Student: The target is a phage XkdN-like tail assembly chaperone from Eubacteriales: MSKKLTIKELLAQKEQLKNKKAKVVDLYIESLDAEIAVVTPSTSIILEAQAEGERDAVRADTYLIFNSVKEPNLKDVELQKAYGCVEPLDIVEKIFLPGEISSIASEIMKLAGYGSVVSRAGKEVKN

The starting minibinder has 64 residues: SAAEEFRRRYRAFRELAAEIIRRLERAGPESEEALPEALIYSYDVGRVFAGRLRELEREERERQ

Computed backbone of the complex, before any changes:
Amino acid sequence: MSKKLTIKELLAQKEQLKNKKAKVVDLYIESLDAEIAVVTPSTSIILEAQAEGERDAVRADTYLIFNSVKEPNLKDVELQKAYGCVEPLDIVEKIFLPGEISSIASEIMKLAGYGSVVSRAGKEVKN
Amino acid sequence: SAAEEFRRRYRAFRELAAEIIRRLERAGPESEEALPEALIYSYDVGRVFAGRLRELEREERERQ
């Protein structure tokens, strides 16, 4: 049984609700003691991420993350220079631990699978 | 080699999955629930393939 939403809970969640309206989700990264903001990837981004992984197993997750993280701006040129990036995707492996990369990619894919969380209980077929 | 054959199979899987996903996307409302599931399954299966390919490539290097 799901709990009912209370006013106290709404007050505590005020900042998260503002982020929900912007369709941005925050993920906490323990090694950095900070949050990143991610957005739901498009079908095209997901398919291209898989294509990137065809020759190099880690590139699928790095591509997905690079194109789905809204904050910080991983495409910032000064940031990439500071971390010694040869190509733009390098920034992902320079900032995040390998286990974090896998976990972040998994959370981003959950957004793609559950973009809407409002549903009727258990019975209707769309059509 | 085993790694080359496995990479060939991974490419075939990815291309088939992409075609199916694009057809689901074009189908519109009828595919609304199926498209997210197809994306998740395709990505998860791809990770399994990628993991296995990495193991095969390591084994081949160790034989050198």

Where do they meet?

Tutor: The binder's two helices face a mostly helical site. The target offers nonpolar Ile46, Leu47, Leu64 and Met109, polar Gln50, and acidic Glu54 and Asp61. All structures and outcomes here are predictions, not measurements.

Student: Call the best design so far the reference. Binder Arg11, in helix 1, lies against target Glu54 and forms a salt bridge with it. How should p.Arg11Leu rank?

Tutor: Far below the reference in predicted binding, with no reliable placement on the target. Leucine cannot pair with the acid, which probably explains the loss.

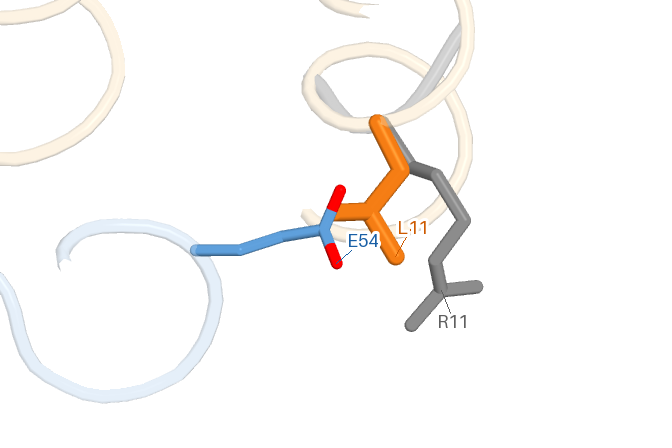
The p.Arg11Leu variant on the earlier pose beside target Glu54, with the old side chain gray, the new orange and the target blue. These views use one predicted model apiece and draw its polar contacts as dashes; the discussion ignores those that don't recur across predictions.

Student: Binder Arg7 hydrogen-bonds to target Glu54's backbone, and binder Ile40, in helix 2, rests on target Gly113. Do p.Arg7Lys, p.Arg11Leu and p.Ile40Leu together reduce affinity?

Tutor: Yes, predicted affinity drops sharply, and the pose is uncertain. Losing Arg11 could suffice, so we learn little about the other two mutations.

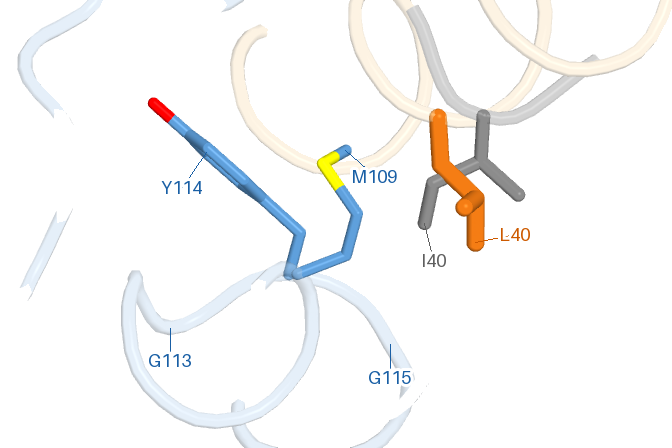
The p.Ile40Leu site near target Met109 and Gly113.

Student: Binder Tyr10, in helix 1, leans on target Glu54. Is binding with p.Tyr10Phe tighter, looser or the same?

Tutor: Tighter, as modelled, making this the reference. Phe10 covers target Gly53 and Glu54, and binder Arg54 gains contact with target Ala57. Shedding the hydroxyl may let the ring settle closer.

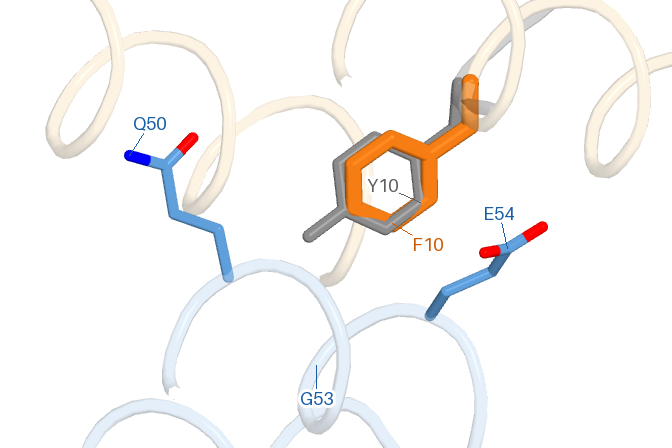
The p.Tyr10Phe site with target Gln50, Gly53 and Glu54.

Student: In helix 2, binder Glu33 and Leu53 graze target Val118 and Glu54, respectively. Binder Tyr43 nestles among target Gln50, Ala60, Leu64 and Met109, hydrogen-bonding to Asp61 and Ala60's backbone. Does combining p.Glu33Leu, p.Tyr43Phe and p.Leu53Val hurt?

Tutor: Yes, it badly hurts predicted binding, and no convincing complex emerges. Removing Tyr43's hydrogen-bonding hydroxyl is the likeliest cause, though this step doesn't isolate it.

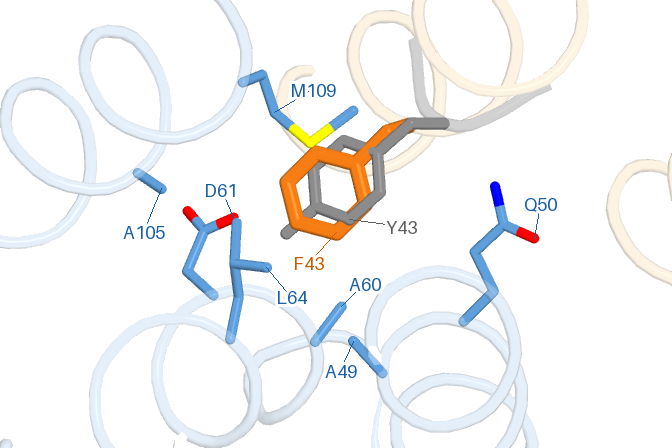
The p.Tyr43Phe site among target Ala60, Asp61, Leu64 and Met109.

Student: Binder Arg47, in helix 2, forms a salt bridge with target Asp61 and hydrogen-bonds to target Ser106 and Ser102's backbone. Where does p.Arg47Lys rank?

Tutor: About level with the reference in predicted binding, so Arg47 stays. Lysine lies against Asp61 and keeps the bridge, while the serine bonds and binder Tyr43's packing against target Gln50 disappear. The charge seems to matter most.

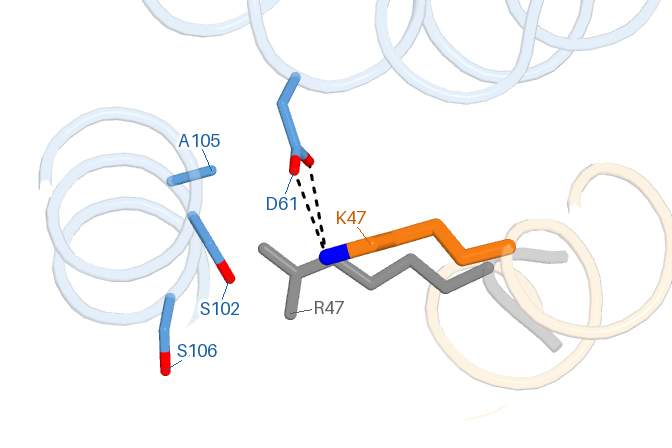
The p.Arg47Lys site with target Asp61, Ser102 and Ser106.

Student: Binder Leu39, in helix 2, sits against target Ile46. Does p.Leu39Thr reduce affinity?

Tutor: Yes, computed affinity falls steeply, leaving no dependable pose. Threonine is shorter and more polar, so it probably covers that nonpolar side chain poorly.

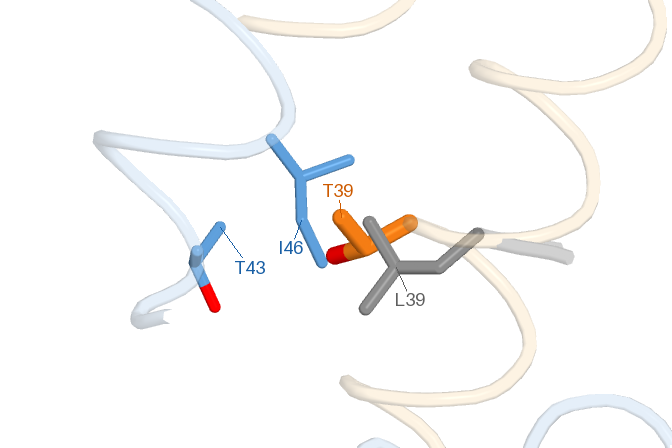
The p.Leu39Thr site beside target Thr43 and Ile46.

Student: Binder Leu16, in helix 1, has no lasting target contact, while Pro36, in helix 2, meets target Gly113. What's the verdict on p.Leu16Ala with p.Pro36Gly?

Tutor: Tighter, by prediction, and both carry forward. Ala16 remains off the interface, Gly36 skims target Ala112 and Gly113, and binder Ile40 now reaches target Met109. Removing proline's ring may let the helix seat better, but either mutation could be responsible.

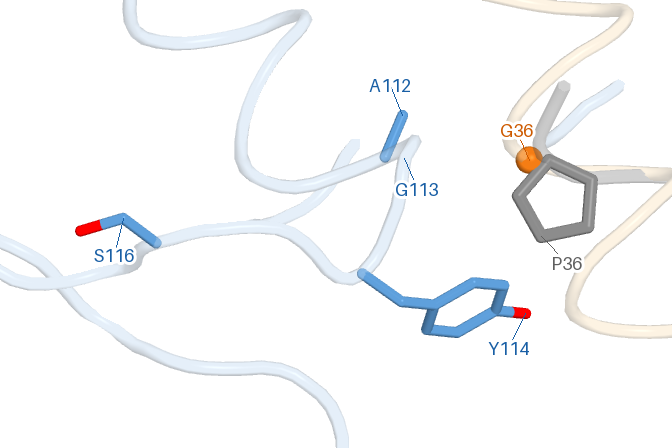
The p.Pro36Gly site near target Ala112 and Gly113.

Student: Binder Arg26, in helix 1, makes no consistent contact with the target. Does p.Arg26Ala hurt?

Tutor: No, predicted binding is essentially unchanged, and the reference stands. Alanine finds no partner either, which likely explains the indifference.

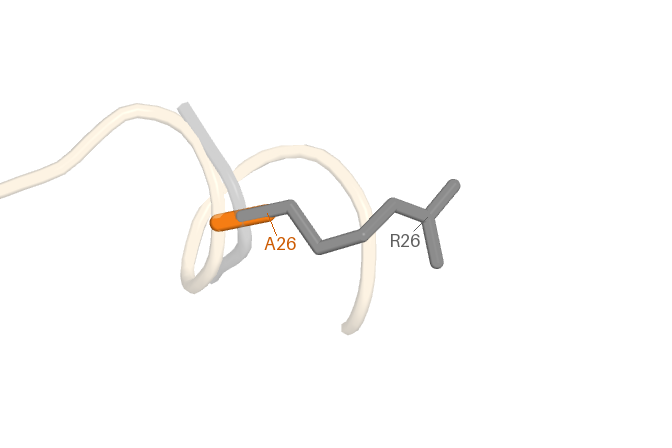
The p.Arg26Ala site, with no target residue close enough to draw.

Student: Binder Glu19 in helix 1, and Tyr41 and Gly46 in helix 2, also lack stable target contacts. How does combining p.Glu19Arg, p.Tyr41Glu and p.Gly46Ala rank?

Tutor: Far above the reference in predicted binding, so all three are kept. Binder Ala46 meets target Gln50, and binder Ala50 gains target Gly53, while Arg19 and Glu41 stay unengaged. Alanine may fill a gap and steady the helix better than glycine, but the credit belongs to the trio.

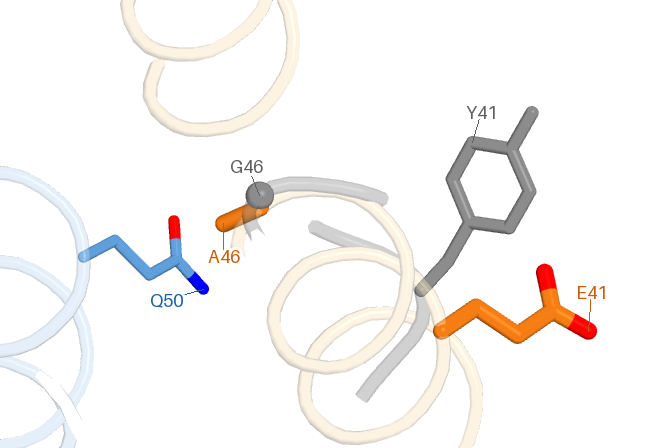
The p.Gly46Ala and p.Tyr41Glu sites with target Gln50.

Student: Binder Arg47 still holds target Asp61, Ser102 and Ser106. Does p.Arg47Tyr reduce affinity?

Tutor: Yes, expected affinity is much lower, with no trustworthy pose. A neutral ring cannot form the salt bridge and may also fit poorly.

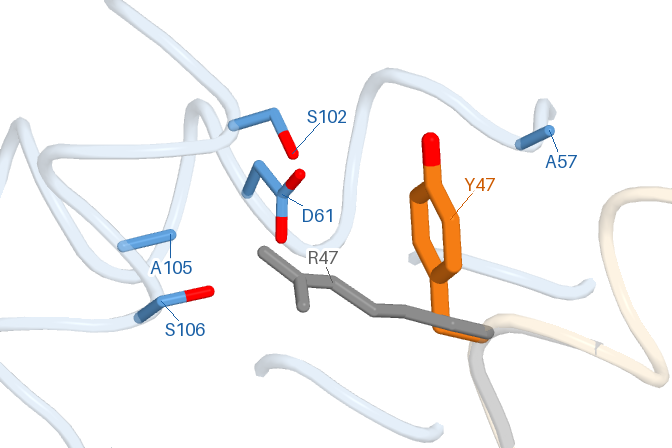
The p.Arg47Tyr variant on the earlier pose, near target Asp61, Ser102 and Ser106.

Student: With those same arginine contacts at stake, is p.Arg47Lys tighter, looser or the same in the current reference?

Tutor: About the same, as computed, and it isn't adopted. Lysine again rests against target Asp61 and pairs with its charge, supporting the idea that this position needs a cation.

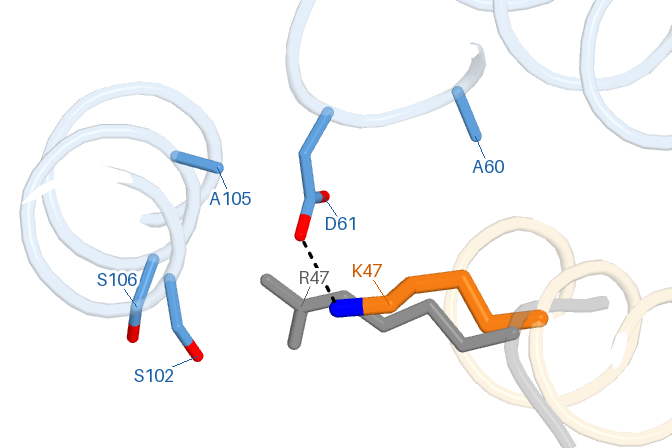
The p.Arg47Lys site near target Ala60, Asp61 and Ser106.

Student: Binder Arg54, in helix 2, forms a salt bridge with target Asp56 and touches target Ala57. Does p.Arg54Gln hurt?

Tutor: No, modelled binding hardly changes, and Arg54 stays. Glutamine loses the bridge but still touches Ala57 and hydrogen-bonds to its backbone, perhaps compensating.

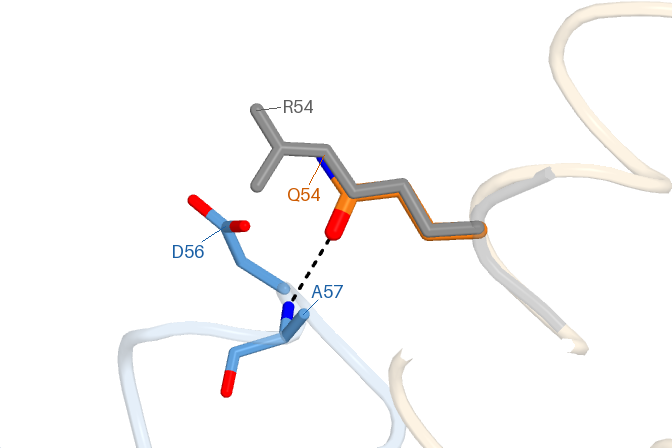
The p.Arg54Gln site with target Asp56 and Ala57, the old binder overlaid on the new pose.

Student: Binder Ala18, in helix 1, contacts target Leu47, and binder Glu32, in helix 2, brushes target Ser116. Where does p.Ala18Val with p.Glu32Lys rank?

Tutor: Far below the reference in predicted binding, without a credible placement. Branched valine might crowd Leu47, or the charge reversal might be unfavorable; this step cannot separate them.

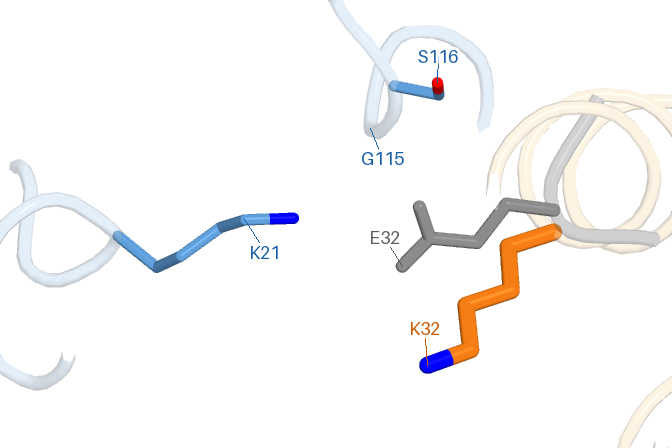
The p.Glu32Lys site, overlaid on the earlier pose, near target Lys21 and Ser116.

Student: Binder Arg14, in helix 1, lies across target Gln50 and Ala51 and bridges to Glu54. Binder Leu39 meets target Ile46, and binder Arg47 holds target Asp61 and both serines. Do p.Arg14Gln, p.Leu39Met and p.Arg47Leu together reduce affinity?

Tutor: Yes, predicted affinity falls greatly, and the new contacts are unresolved. Losing salt bridges on both helices is a plausible cause, though methionine may contribute.

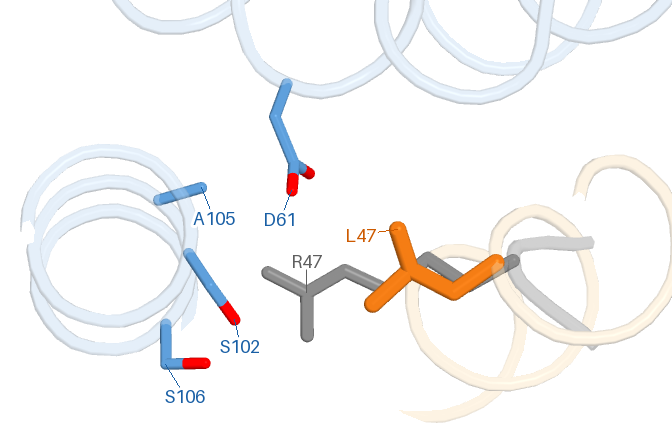
The p.Arg47Leu site, overlaid on the earlier pose, with target Asp61, Ser102 and Ser106.

Student: Binder Phe10 covers target Gly53 and Glu54, while binder Glu32 and Leu39 still brush target Ser116 and press on Ile46, respectively. What's the verdict on p.Phe10Gly, p.Glu32Asp and p.Leu39Val together?

Tutor: Much looser, by prediction, with no well-defined complex. Deleting the ring and shortening Leu39 probably strip away packing, but no single mutation can be blamed.

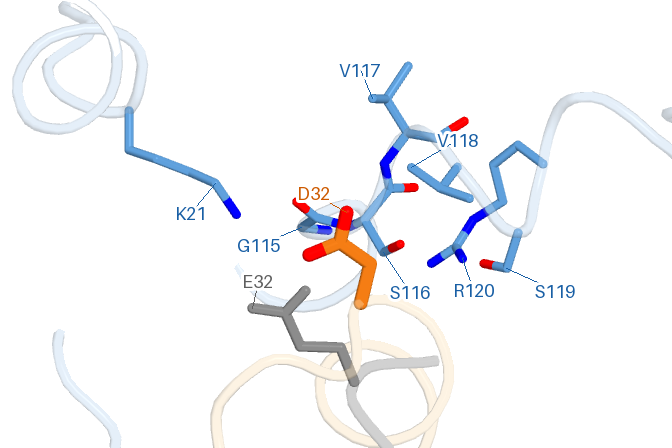
The p.Glu32Asp site, overlaid on the earlier pose, near target Lys21, Ser116 and Arg120.

Student: Binder Arg22, in helix 1, only grazes target Leu47 in the reference. Does p.Arg22Asn hurt?

Tutor: No, expected binding is essentially unchanged, so Arg22 remains. Asparagine touches Leu47 just as lightly, suggesting a peripheral position.

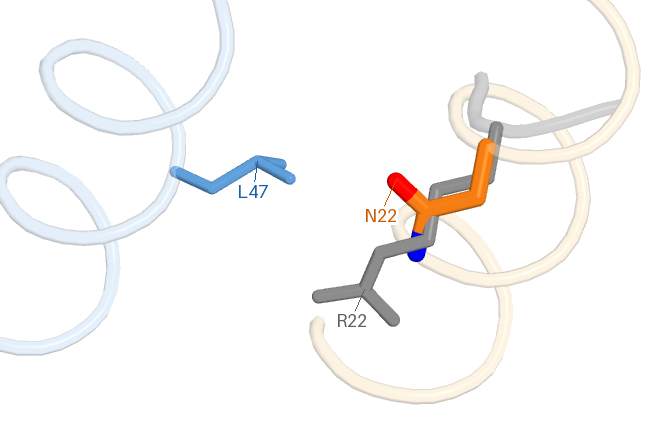
The p.Arg22Asn site beside target Leu47.

Student: Which design comes out best overall?

Tutor: The one carrying p.Tyr10Phe, p.Leu16Ala, p.Glu19Arg, p.Pro36Gly, p.Tyr41Glu and p.Gly46Ala. It has a confidently modelled interface and far better predicted binding than the start: SAAEEFRRRFRAFREAAARIIRRLERAGPESEEALGEALIESYDVARVFAGRLRELEREERERQ

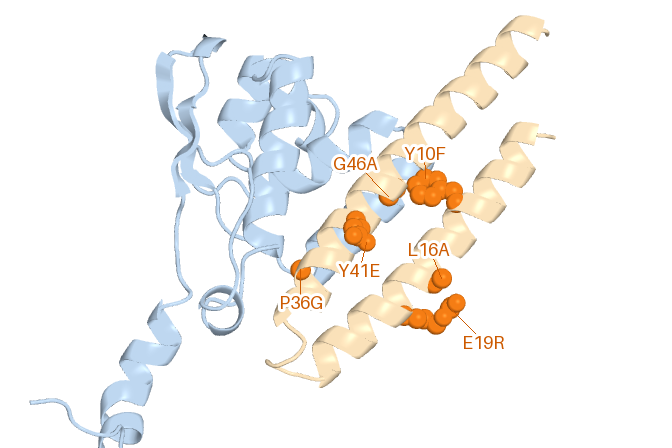
The final complex, with the target pale blue, the binder pale orange and the mutated side chains as orange spheres.

Student: So what does this target want from a binder?

Tutor: The predictions favor positive charges facing its acids: binder Arg11 and probably Arg14 at target Glu54, and arginine or lysine at binder position 47 for target Asp61.

For packing, they favor binder Phe10 over target Gly53 and Glu54, and binder Leu39 against target Ile46. Binder Tyr43 appears to supply both a ring for target Leu64 and Met109 and a hydroxyl for Asp61, while binder Ser42 hydrogen-bonds to target Gln50. Small binder residues, Ala18, Gly36 and Ala46, also look suitable, although they and Tyr43 are tested only in combinations.

Binder positions 22, 26 and 54 tolerate the replacements tried. The predictions argue against neutral residues at 11 or 47, a short polar one at 39 and, less certainly, losing the ring at 10 or the hydroxyl at 43.